# Substitutions in a nanobody designed against ribonuclease P protein

The starting nanobody covered a patch on the ribonuclease P protein component from Syntrophomonadaceae, made up mainly of the N-terminal segment, the end of a helix and nearby loops. This surface mixed hydrophobic side chains with charged residues and exposed backbone. Nothing here rests on measurement: every structure and every effect on binding was predicted.

Target sequence: MFSKENRISRPKEYNNIYKYGKKRLGRYIILFYIKNNLELNRFGFVASKKIGNAVTRNRAKRIMRSIVRQKVFIKNGYDIVIVTKRNIVGAEFKDIEKDFDKVTQKEGLC

Starting nanobody: QVQLVETGGGLVQPGGSLRLSCTASGFIFSSYNMTWYRQAPGKQRELVAVINAKGDKTNYTDSVRGRFTISRDNTKNMVYLQMNSLKPEDTAVYYCNVQFEQSWGQGTQVTVSS

Predicted structure:
Amino acid sequence: MFSKENRISRPKEYNNIYKYGKKRLGRYIILFYIKNNLELNRFGFVASKKIGNAVTRNRAKRIMRSIVRQKVFIKNGYDIVIVTKRNIVGAEFKDIEKDFDKVTQKEGLC
Amino acid sequence: QVQLVETGGGLVQPGGSLRLSCTASGFIFSSYNMTWYRQAPGKQRELVAVINAKGDKTNYTDSVRGRFTISRDNTKNMVYLQMNSLKPEDTAVYYCNVQFEQSWGQGTQVTVSS
Repeated sequence: MFSKENRISRPKEYNNIYKYGKKRLGRYIILFYIKNNLELNRFGFVASKKIGNAVTRNRAKRIMRSIVRQKVFIKNGYDIVIVTKRNIVGAEFKDIEKDFDKVTQKEGLC
Repeated sequence: QVQLVETGGGLVQPGGSLRLSCTASGFIFSSYNMTWYRQAPGKQRELVAVINAKGDKTNYTDSVRGRFTISRDNTKNMVYLQMNSLKPEDTAVYYCNVQFEQSWGQGTQVTVSS
């Protein structure tokens, strides 16, 4: 569950995050994030076309949304984009979650 | 629709304690992470604490870590904030919410004054 206000929706906003935001590499994901001027965090979930067809990409996004929804975010006021890498296909949920934890703990987001 | 009712605020001396309660309805409470925010006059609302759906993981902003404890009772659809060692800078209206939601209750006023 992510309210409309907690979603990044415009291509210009994604491009801003990619160009000016911080980038952190995990085994299965790439995290981009930048401070916003809002009282809330906003999220974008992106699956590479290289990981497979639309069904496979949507499954990867659903996994990432589930992981993010379960984590206790203490930093507020960030736009956060999570890009799934090809090797997420076939990875177990627990390993993807562990990868997410490593990336976000170093940044203090969770 | 999400409905949240905050109670337990009041006037307290520095160093005192209060316990805030939040009654939640309109959603499957046990499936969602819950948060506490606060808003002082003239300031933006700030995130104070968060607890996961199970209740076994928590996090806090640095200014309250070690003094505030968030907890929940999934059988009663309640989330709590135990506030100890209160300081004047903790004075604010306190709000609970579902993580990543923008449905706000009336809040409960906490005033810490000597």

Residues are numbered sequentially along each chain, not by an antibody scheme. All substitutions were in the binder, and each trial was built on and compared with the current lead, initially the starting design.

In that design, binder F100 in CDR3 lay against target F2, N6, F43, V68 and F73. Binder N33 and Q99 hydrogen-bonded to the target backbone between R69 and F73, while binder L47, V50 and N59 covered target V72 and I74.

## Trial 1: Q102L

Q102L in CDR3 gave a poorer predicted binder. Leucine kept glutamine's packing against target E5 and L40 but could not replace its hydrogen bond to N6. Binder F100 also lost its contact with target N6 and its backbone bond to S3, suggesting that the amide had helped position the loop.

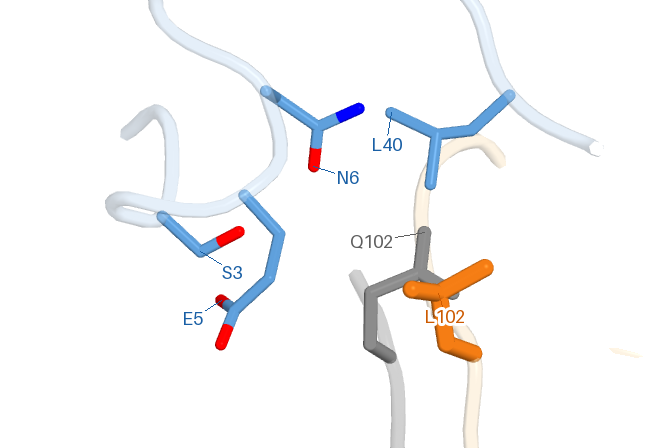
Q102L near target S3, E5, N6 and L40, with the old side chain gray, the new one orange and target residues blue. Dashes in these pictures mark polar contacts in a single prediction; some don't hold up in repeat predictions, and the text doesn't count them.

## Trial 2: Y32G, N52T and F100N

With Y32G, N52T and F100N, the modelled interface deteriorated sharply, and no reliable pose emerged. Binder Y32 in CDR1 had rested on target M1, and N52 in CDR2 had only grazed Q70 and V72. Removing the rings at 32 and 100 probably cost hydrophobic packing, although the three effects could not be separated.

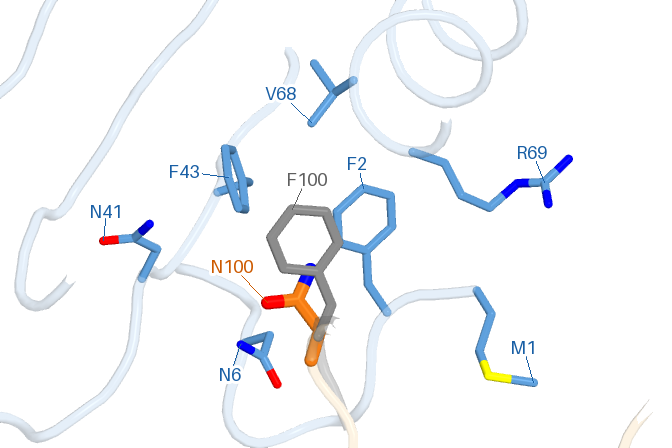
F100N, laid onto the earlier pose, near target F2, N6, F43 and V68.

## Trial 3: Y32R, T58V and F100L

Y32R, T58V and F100L together ranked worse. Leucine still reached target F2, N6 and F43, but not V68 or F73, as might be expected of a smaller side chain. Binder R32 left target M1 and brushed R69, and V58 in CDR2 lost a marginal contact with V72. A new bond from the backbone of binder R45 to target E39 did not compensate.

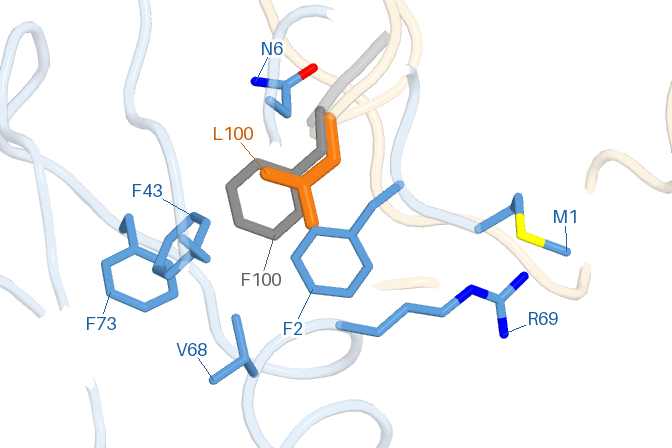
F100L among target F2, N6, F43, V68 and F73.

## Trial 4: F100P

F100P alone greatly reduced predicted binding, and the binder could not be placed with confidence. Proline lacks the reach of the aromatic ring, restricts the loop and has no backbone NH. It probably compromised both the hydrophobic packing and the backbone pairing with target S3.

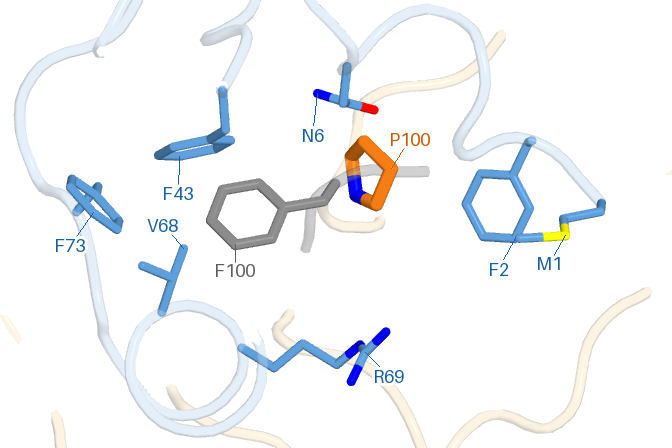
F100P near target F2, F43, V68 and F73.

## Trial 5: N52Y, T58I and F100Q

The combination of N52Y, T58I and F100Q was a much poorer predicted binder, again without a dependable pose. Both CDR2 positions had made only glancing contacts. A polar amide in place of F100 was a plausible cause, but the bulkier CDR2 residues may have contributed.

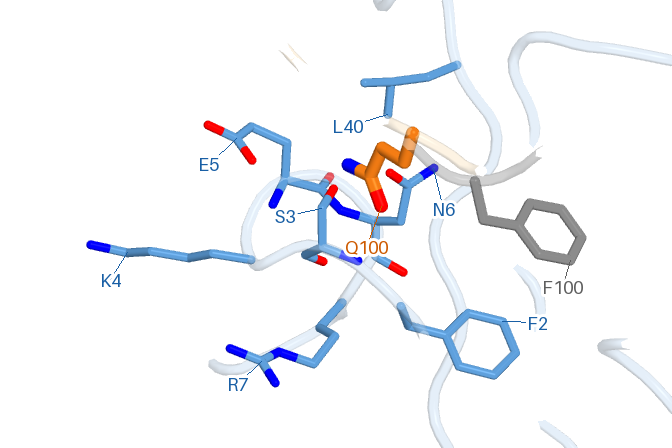
F100Q, laid onto the earlier pose, near target F2, S3, N6 and L40.

## Trial 6: Y32R, V50I and I51V

Predicted affinity decreased markedly with Y32R, V50I and I51V. Binder R32 gave up the packing on target M1 and sat near R69, where like charges may have repelled. In CDR2, I50 still packed against target V72, whereas V51 lost its faint contact there. Binder Q99 also lost its bond to the target F73 backbone.

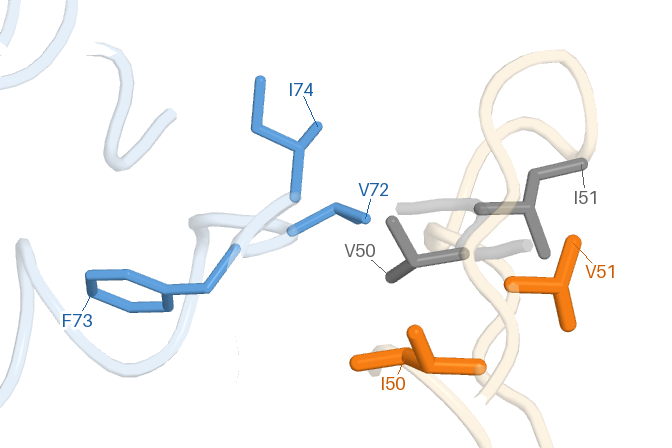
V50I and I51V beside target V72, F73 and I74.

## Trial 7: E101F

E101F in CDR3 ranked worse. Glutamate had packed against target M1, whereas phenylalanine only skimmed M1, S3 and N6. The added hydrophobic area apparently found nowhere to settle.

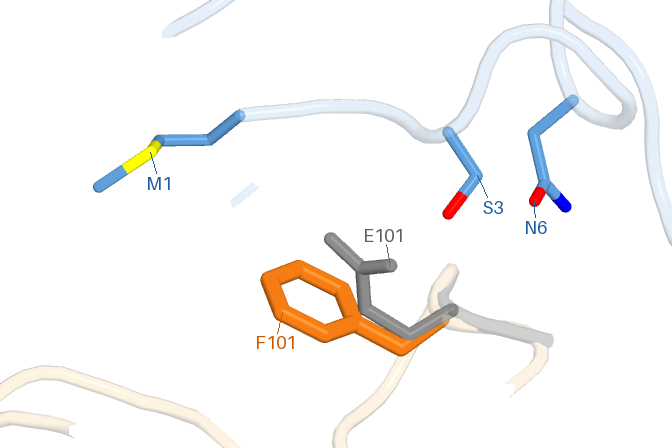
E101F near target M1, S3 and N6.

## Trial 8: K57Y

K57Y in CDR2 strongly reduced predicted binding. Lysine had scarcely reached target V72, and tyrosine packed against it. The contacts did not explain the loss, but showed that extra packing need not improve a design.

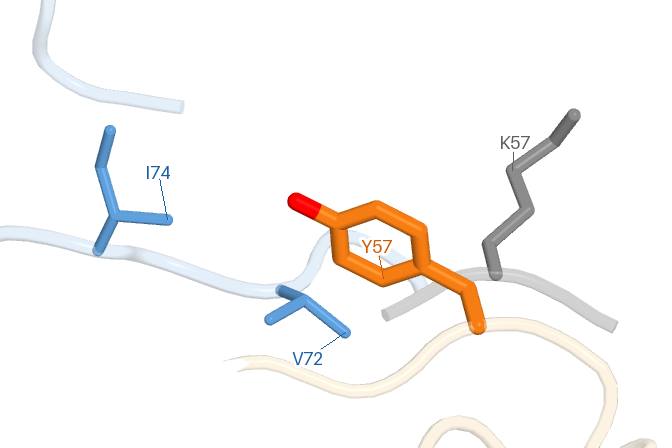
K57Y beside target V72 and I74.

## Trial 9: S31A, Q99D and E101S

With S31A, Q99D and E101S, the modelled interface improved, and this variant became the current lead. The pose shifted. Binder Q99 had bonded to the backbone of target R69, K71 and F73, whereas D99 used its own backbone to bond to N6. Binder S101 lay loosely by target L40 instead of on M1, and position 31 in CDR1 made no lasting contact in either form.

Binder Y37 gained packing on target N76, and N59 gained a bond to the V72 backbone. Binder N33 released target R69 and Q70, while F100 left F2 and rested on S3 and E5. The gain may have come from this new seating, but no single substitution could be credited.

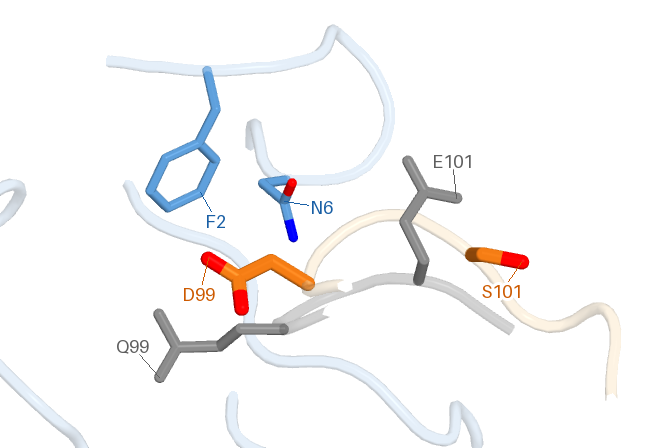
Q99D and E101S near target F2 and N6, with the old binder laid onto the new pose.

## Trial 10: F100T

F100T lowered predicted affinity. Threonine kept the contact with target S3 but lost that with E5, suggesting that a large side chain remained useful in the shifted pose.

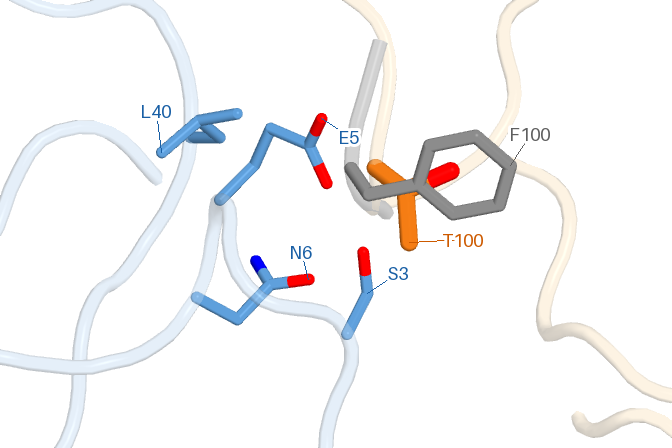
F100T near target S3, E5, N6 and L40.

## Trial 11: Y32T, D99K and S101Y

Y32T, D99K and S101Y ranked far worse and yielded no trustworthy pose. Binder Y32 and S101 had only brushed target S3 and L40, respectively. Reversing the charge at 99 may have been unfavorable against this lysine- and arginine-rich target, though the other changes could also have been responsible.

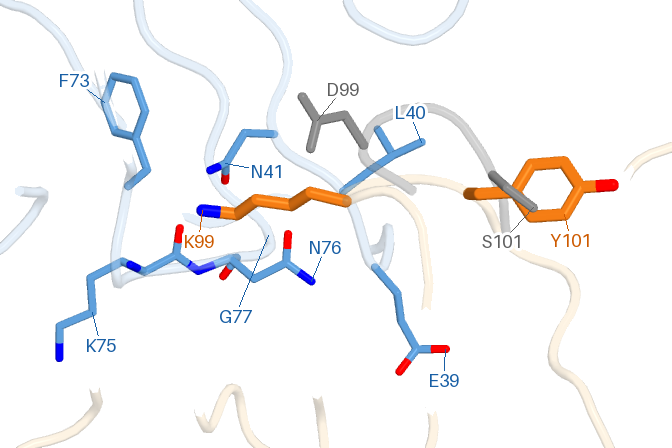
D99K and S101Y, laid onto the earlier pose, near target E39, L40, F73 and N76.

## Trial 12: N33P, D99Q and Q102N

The modelled interface deteriorated greatly with N33P, D99Q and Q102N. The pose moved, and binder Q99 bonded to the backbone of target R69 and K71. Proline at 33 in CDR1 traded a bond to the target K71 backbone for packing on Q70. Binder Q102 had packed on target L38 and L40 and bonded to the E39 backbone, whereas the shorter N102 lay against S3.

In the framework, Y37 lost target N76 and R45 lost its salt bridge to E39. Binder L47 gained a backbone bond to target E39, but binder E46 came close to that same acidic residue, a likely repulsion.

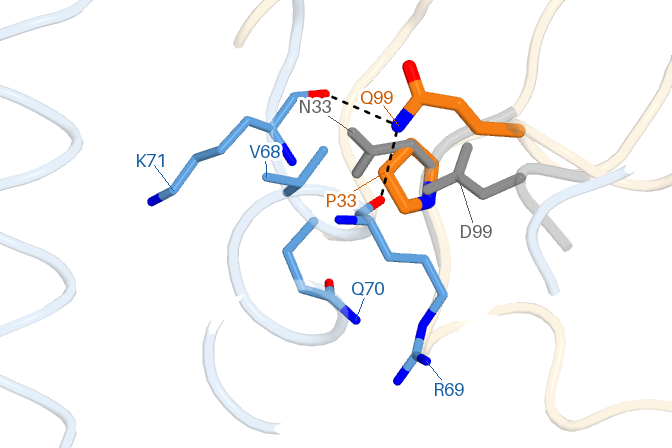
D99Q and N33P near target R69, Q70 and K71, with the old binder laid onto the new pose.

## Trial 13: Y32S, N33L and T58Q

Y32S, N33L and T58Q produced a far poorer predicted binder whose placement was uncertain. Leucine could not make the side-chain bond from binder N33 to the target K71 backbone. That loss offered one explanation, since binder Y32 and T58 had been only in light contact with the target.

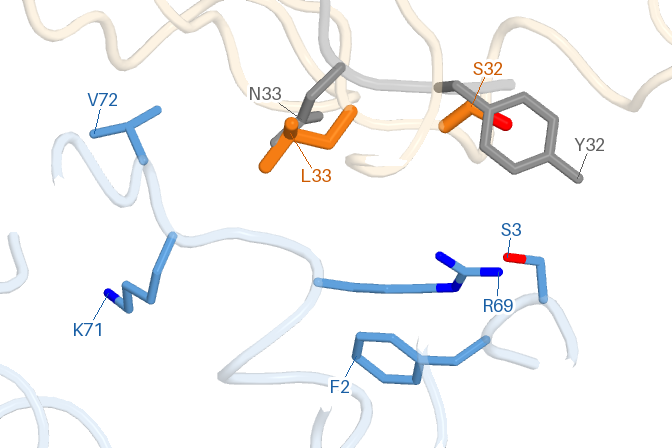
N33L and Y32S near target S3, R69, K71 and V72.

## Trial 14: N52R, T58S and D99S

Predicted binding fell steeply with N52R, T58S and D99S. Binder R52 reached target Q70, packing on it and bonding to its backbone, while S58 remained marginal at V72 and S99 kept the backbone bond to N6. Binder N59, however, lost its bond to the target V72 backbone. That loss, or the more positive overall charge, may have outweighed the new contacts.

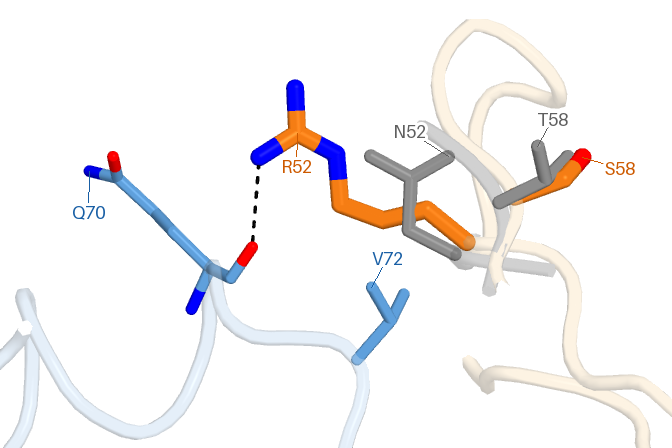
N52R and T58S beside target Q70 and V72.

## Trial 15: Y32F, D99E and S101D

Y32F, D99E and S101D together ranked much worse, with no credible pose. They removed a hydroxyl near target S3, lengthened the acid near N6 and added another acid near L40. The earlier contacts did not reveal which change mattered.

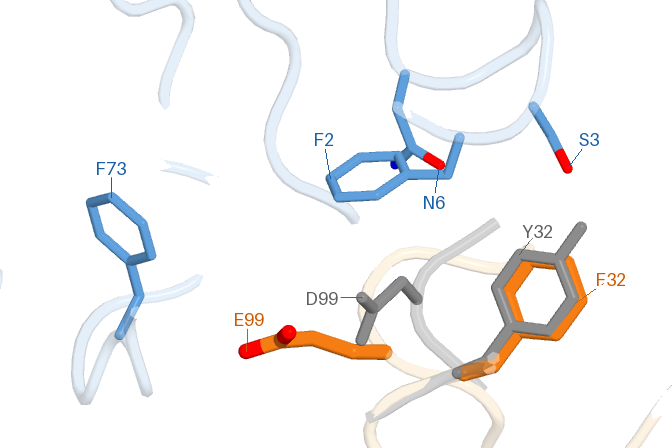
D99E and Y32F, laid onto the earlier pose, near target F2, S3, N6 and F73.

## Trial 16: D99L

D99L alone caused a large decrease in predicted affinity and left the pose unresolved. Aspartate had bonded to target N6 through its backbone, which leucine could in principle also do. The result therefore suggested that the side chain's charge or polarity mattered as well.

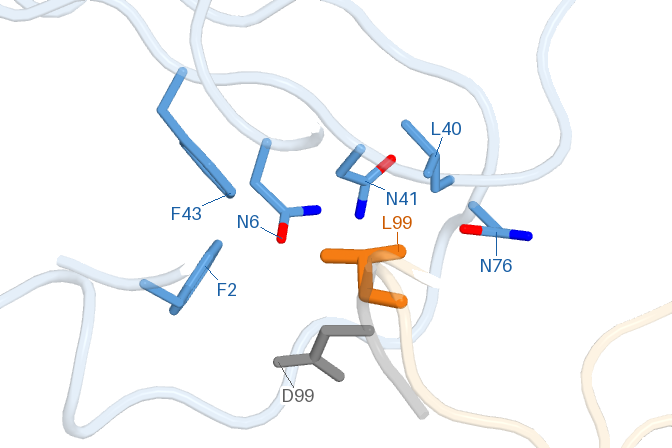
D99L, laid onto the earlier pose, near target F2, N6, L40 and F43.

## Trial 17: A31S, D99Q and Q102N

A31S, D99Q and Q102N reduced predicted binding. The pose shifted and several starting contacts returned: binder Q99 bonded to the backbone of target R69, K71 and F73, and N33 regained R69 and Q70. Binder N102 left target L38, E39 and L40 to bond to E5, while position 31 stayed out of steady contact. Binder Y37 lost target N76, and N59 lost its bond to V72. As in trial 12, glutamine at 99 may have favored the earlier seating, although Q102N accompanied it both times.

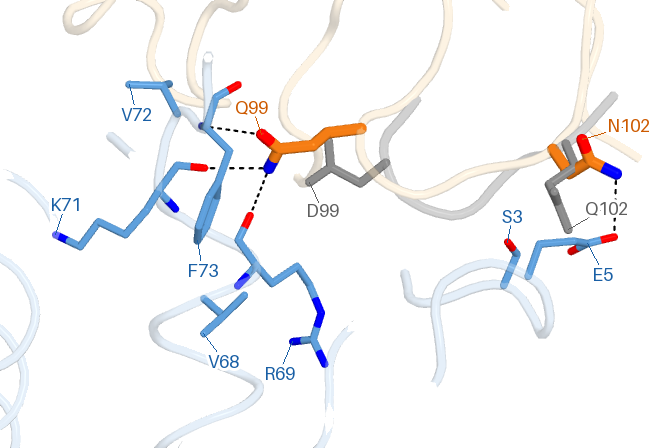
D99Q and Q102N near target E5, R69, K71 and F73, with the old binder laid onto the new pose.

## Trial 18: D99N, S101R and Q102D

With D99N, S101R and Q102D, the design ranked far worse and had no well-defined pose. The substitutions neutralized position 99, added a bulky cation at 101 and put an acid where binder Q102 had bonded to the backbone of target E39. Any of these could have unsettled CDR3.

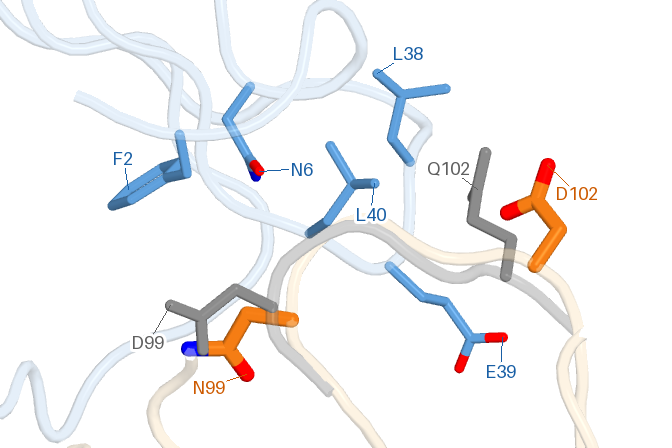
D99N and Q102D, laid onto the earlier pose, near target N6, L38, E39 and L40.

## Trial 19: D99E

D99E alone gave a better predicted binder, which became the current lead. Glutamate retained the negative charge and the backbone bond to target N6, and the contacts did not show why the longer side chain helped. The result implied that the loss in trial 15 involved Y32F or S101D, alone or in combination with the other changes.

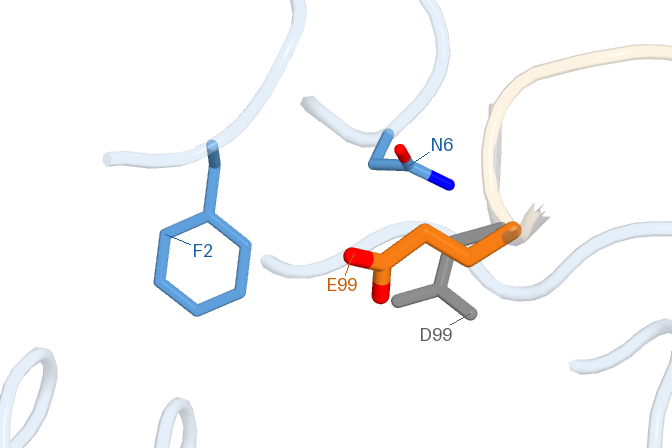
D99E near target F2 and N6.

## The resulting design

The best design overall came from trial 19 and carried S31A, Q99E and E101S relative to the start. It ranked far better than the starting nanobody, and its interface was predicted with confidence.

Final nanobody: QVQLVETGGGLVQPGGSLRLSCTASGFIFSAYNMTWYRQAPGKQRELVAVINAKGDKTNYTDSVRGRFTISRDNTKNMVYLQMNSLKPEDTAVYYCNVEFSQSWGQGTQVTVSS

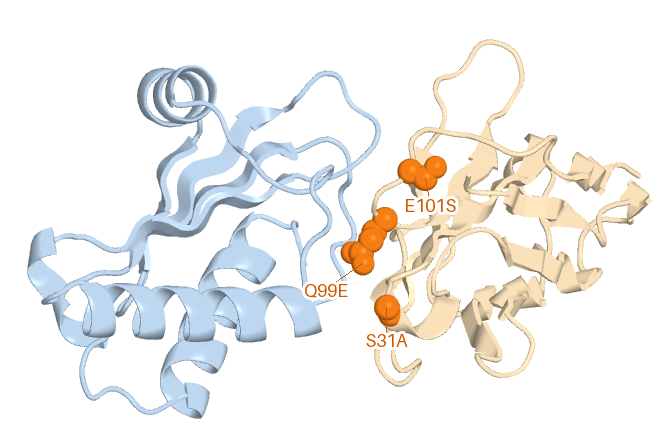
The whole final complex, with the target pale blue, the binder pale orange and side chains that differ from the start shown as orange spheres.

## What the predictions favor on this target

In CDR3, the predictions favored an acid at 99, glutamate over aspartate, with its backbone bonded to target N6. They favored phenylalanine at 100 against target S3 and E5, and glutamine at 102 against L38, E39 and L40. Serine was carried at 101, although its contribution was never isolated.

Elsewhere, the preferred interface used binder amides N33 and N59 to bond to the target backbone at K71, V72 and C110. Hydrophobic binder L47 and V50 covered target I74 and V72. The framework also contributed: Y37 bonded to target N76, R45 formed a salt bridge with E39, and W104 packed on and bonded to E39. These framework roles came from the models and were not tested by substitution.

Single substitutions argued against leucine at 99 and proline or threonine at 100 and, in the starting pose, against leucine at 102, phenylalanine at 101 and tyrosine at 57. Binder K57 thus remained, despite lying near the like-charged target K71. Replacing Y32 or N33, or putting a basic residue at 32, 52, 99 or 101, always accompanied poorer predicted binding, but only in combinations, so those cautions are less certain.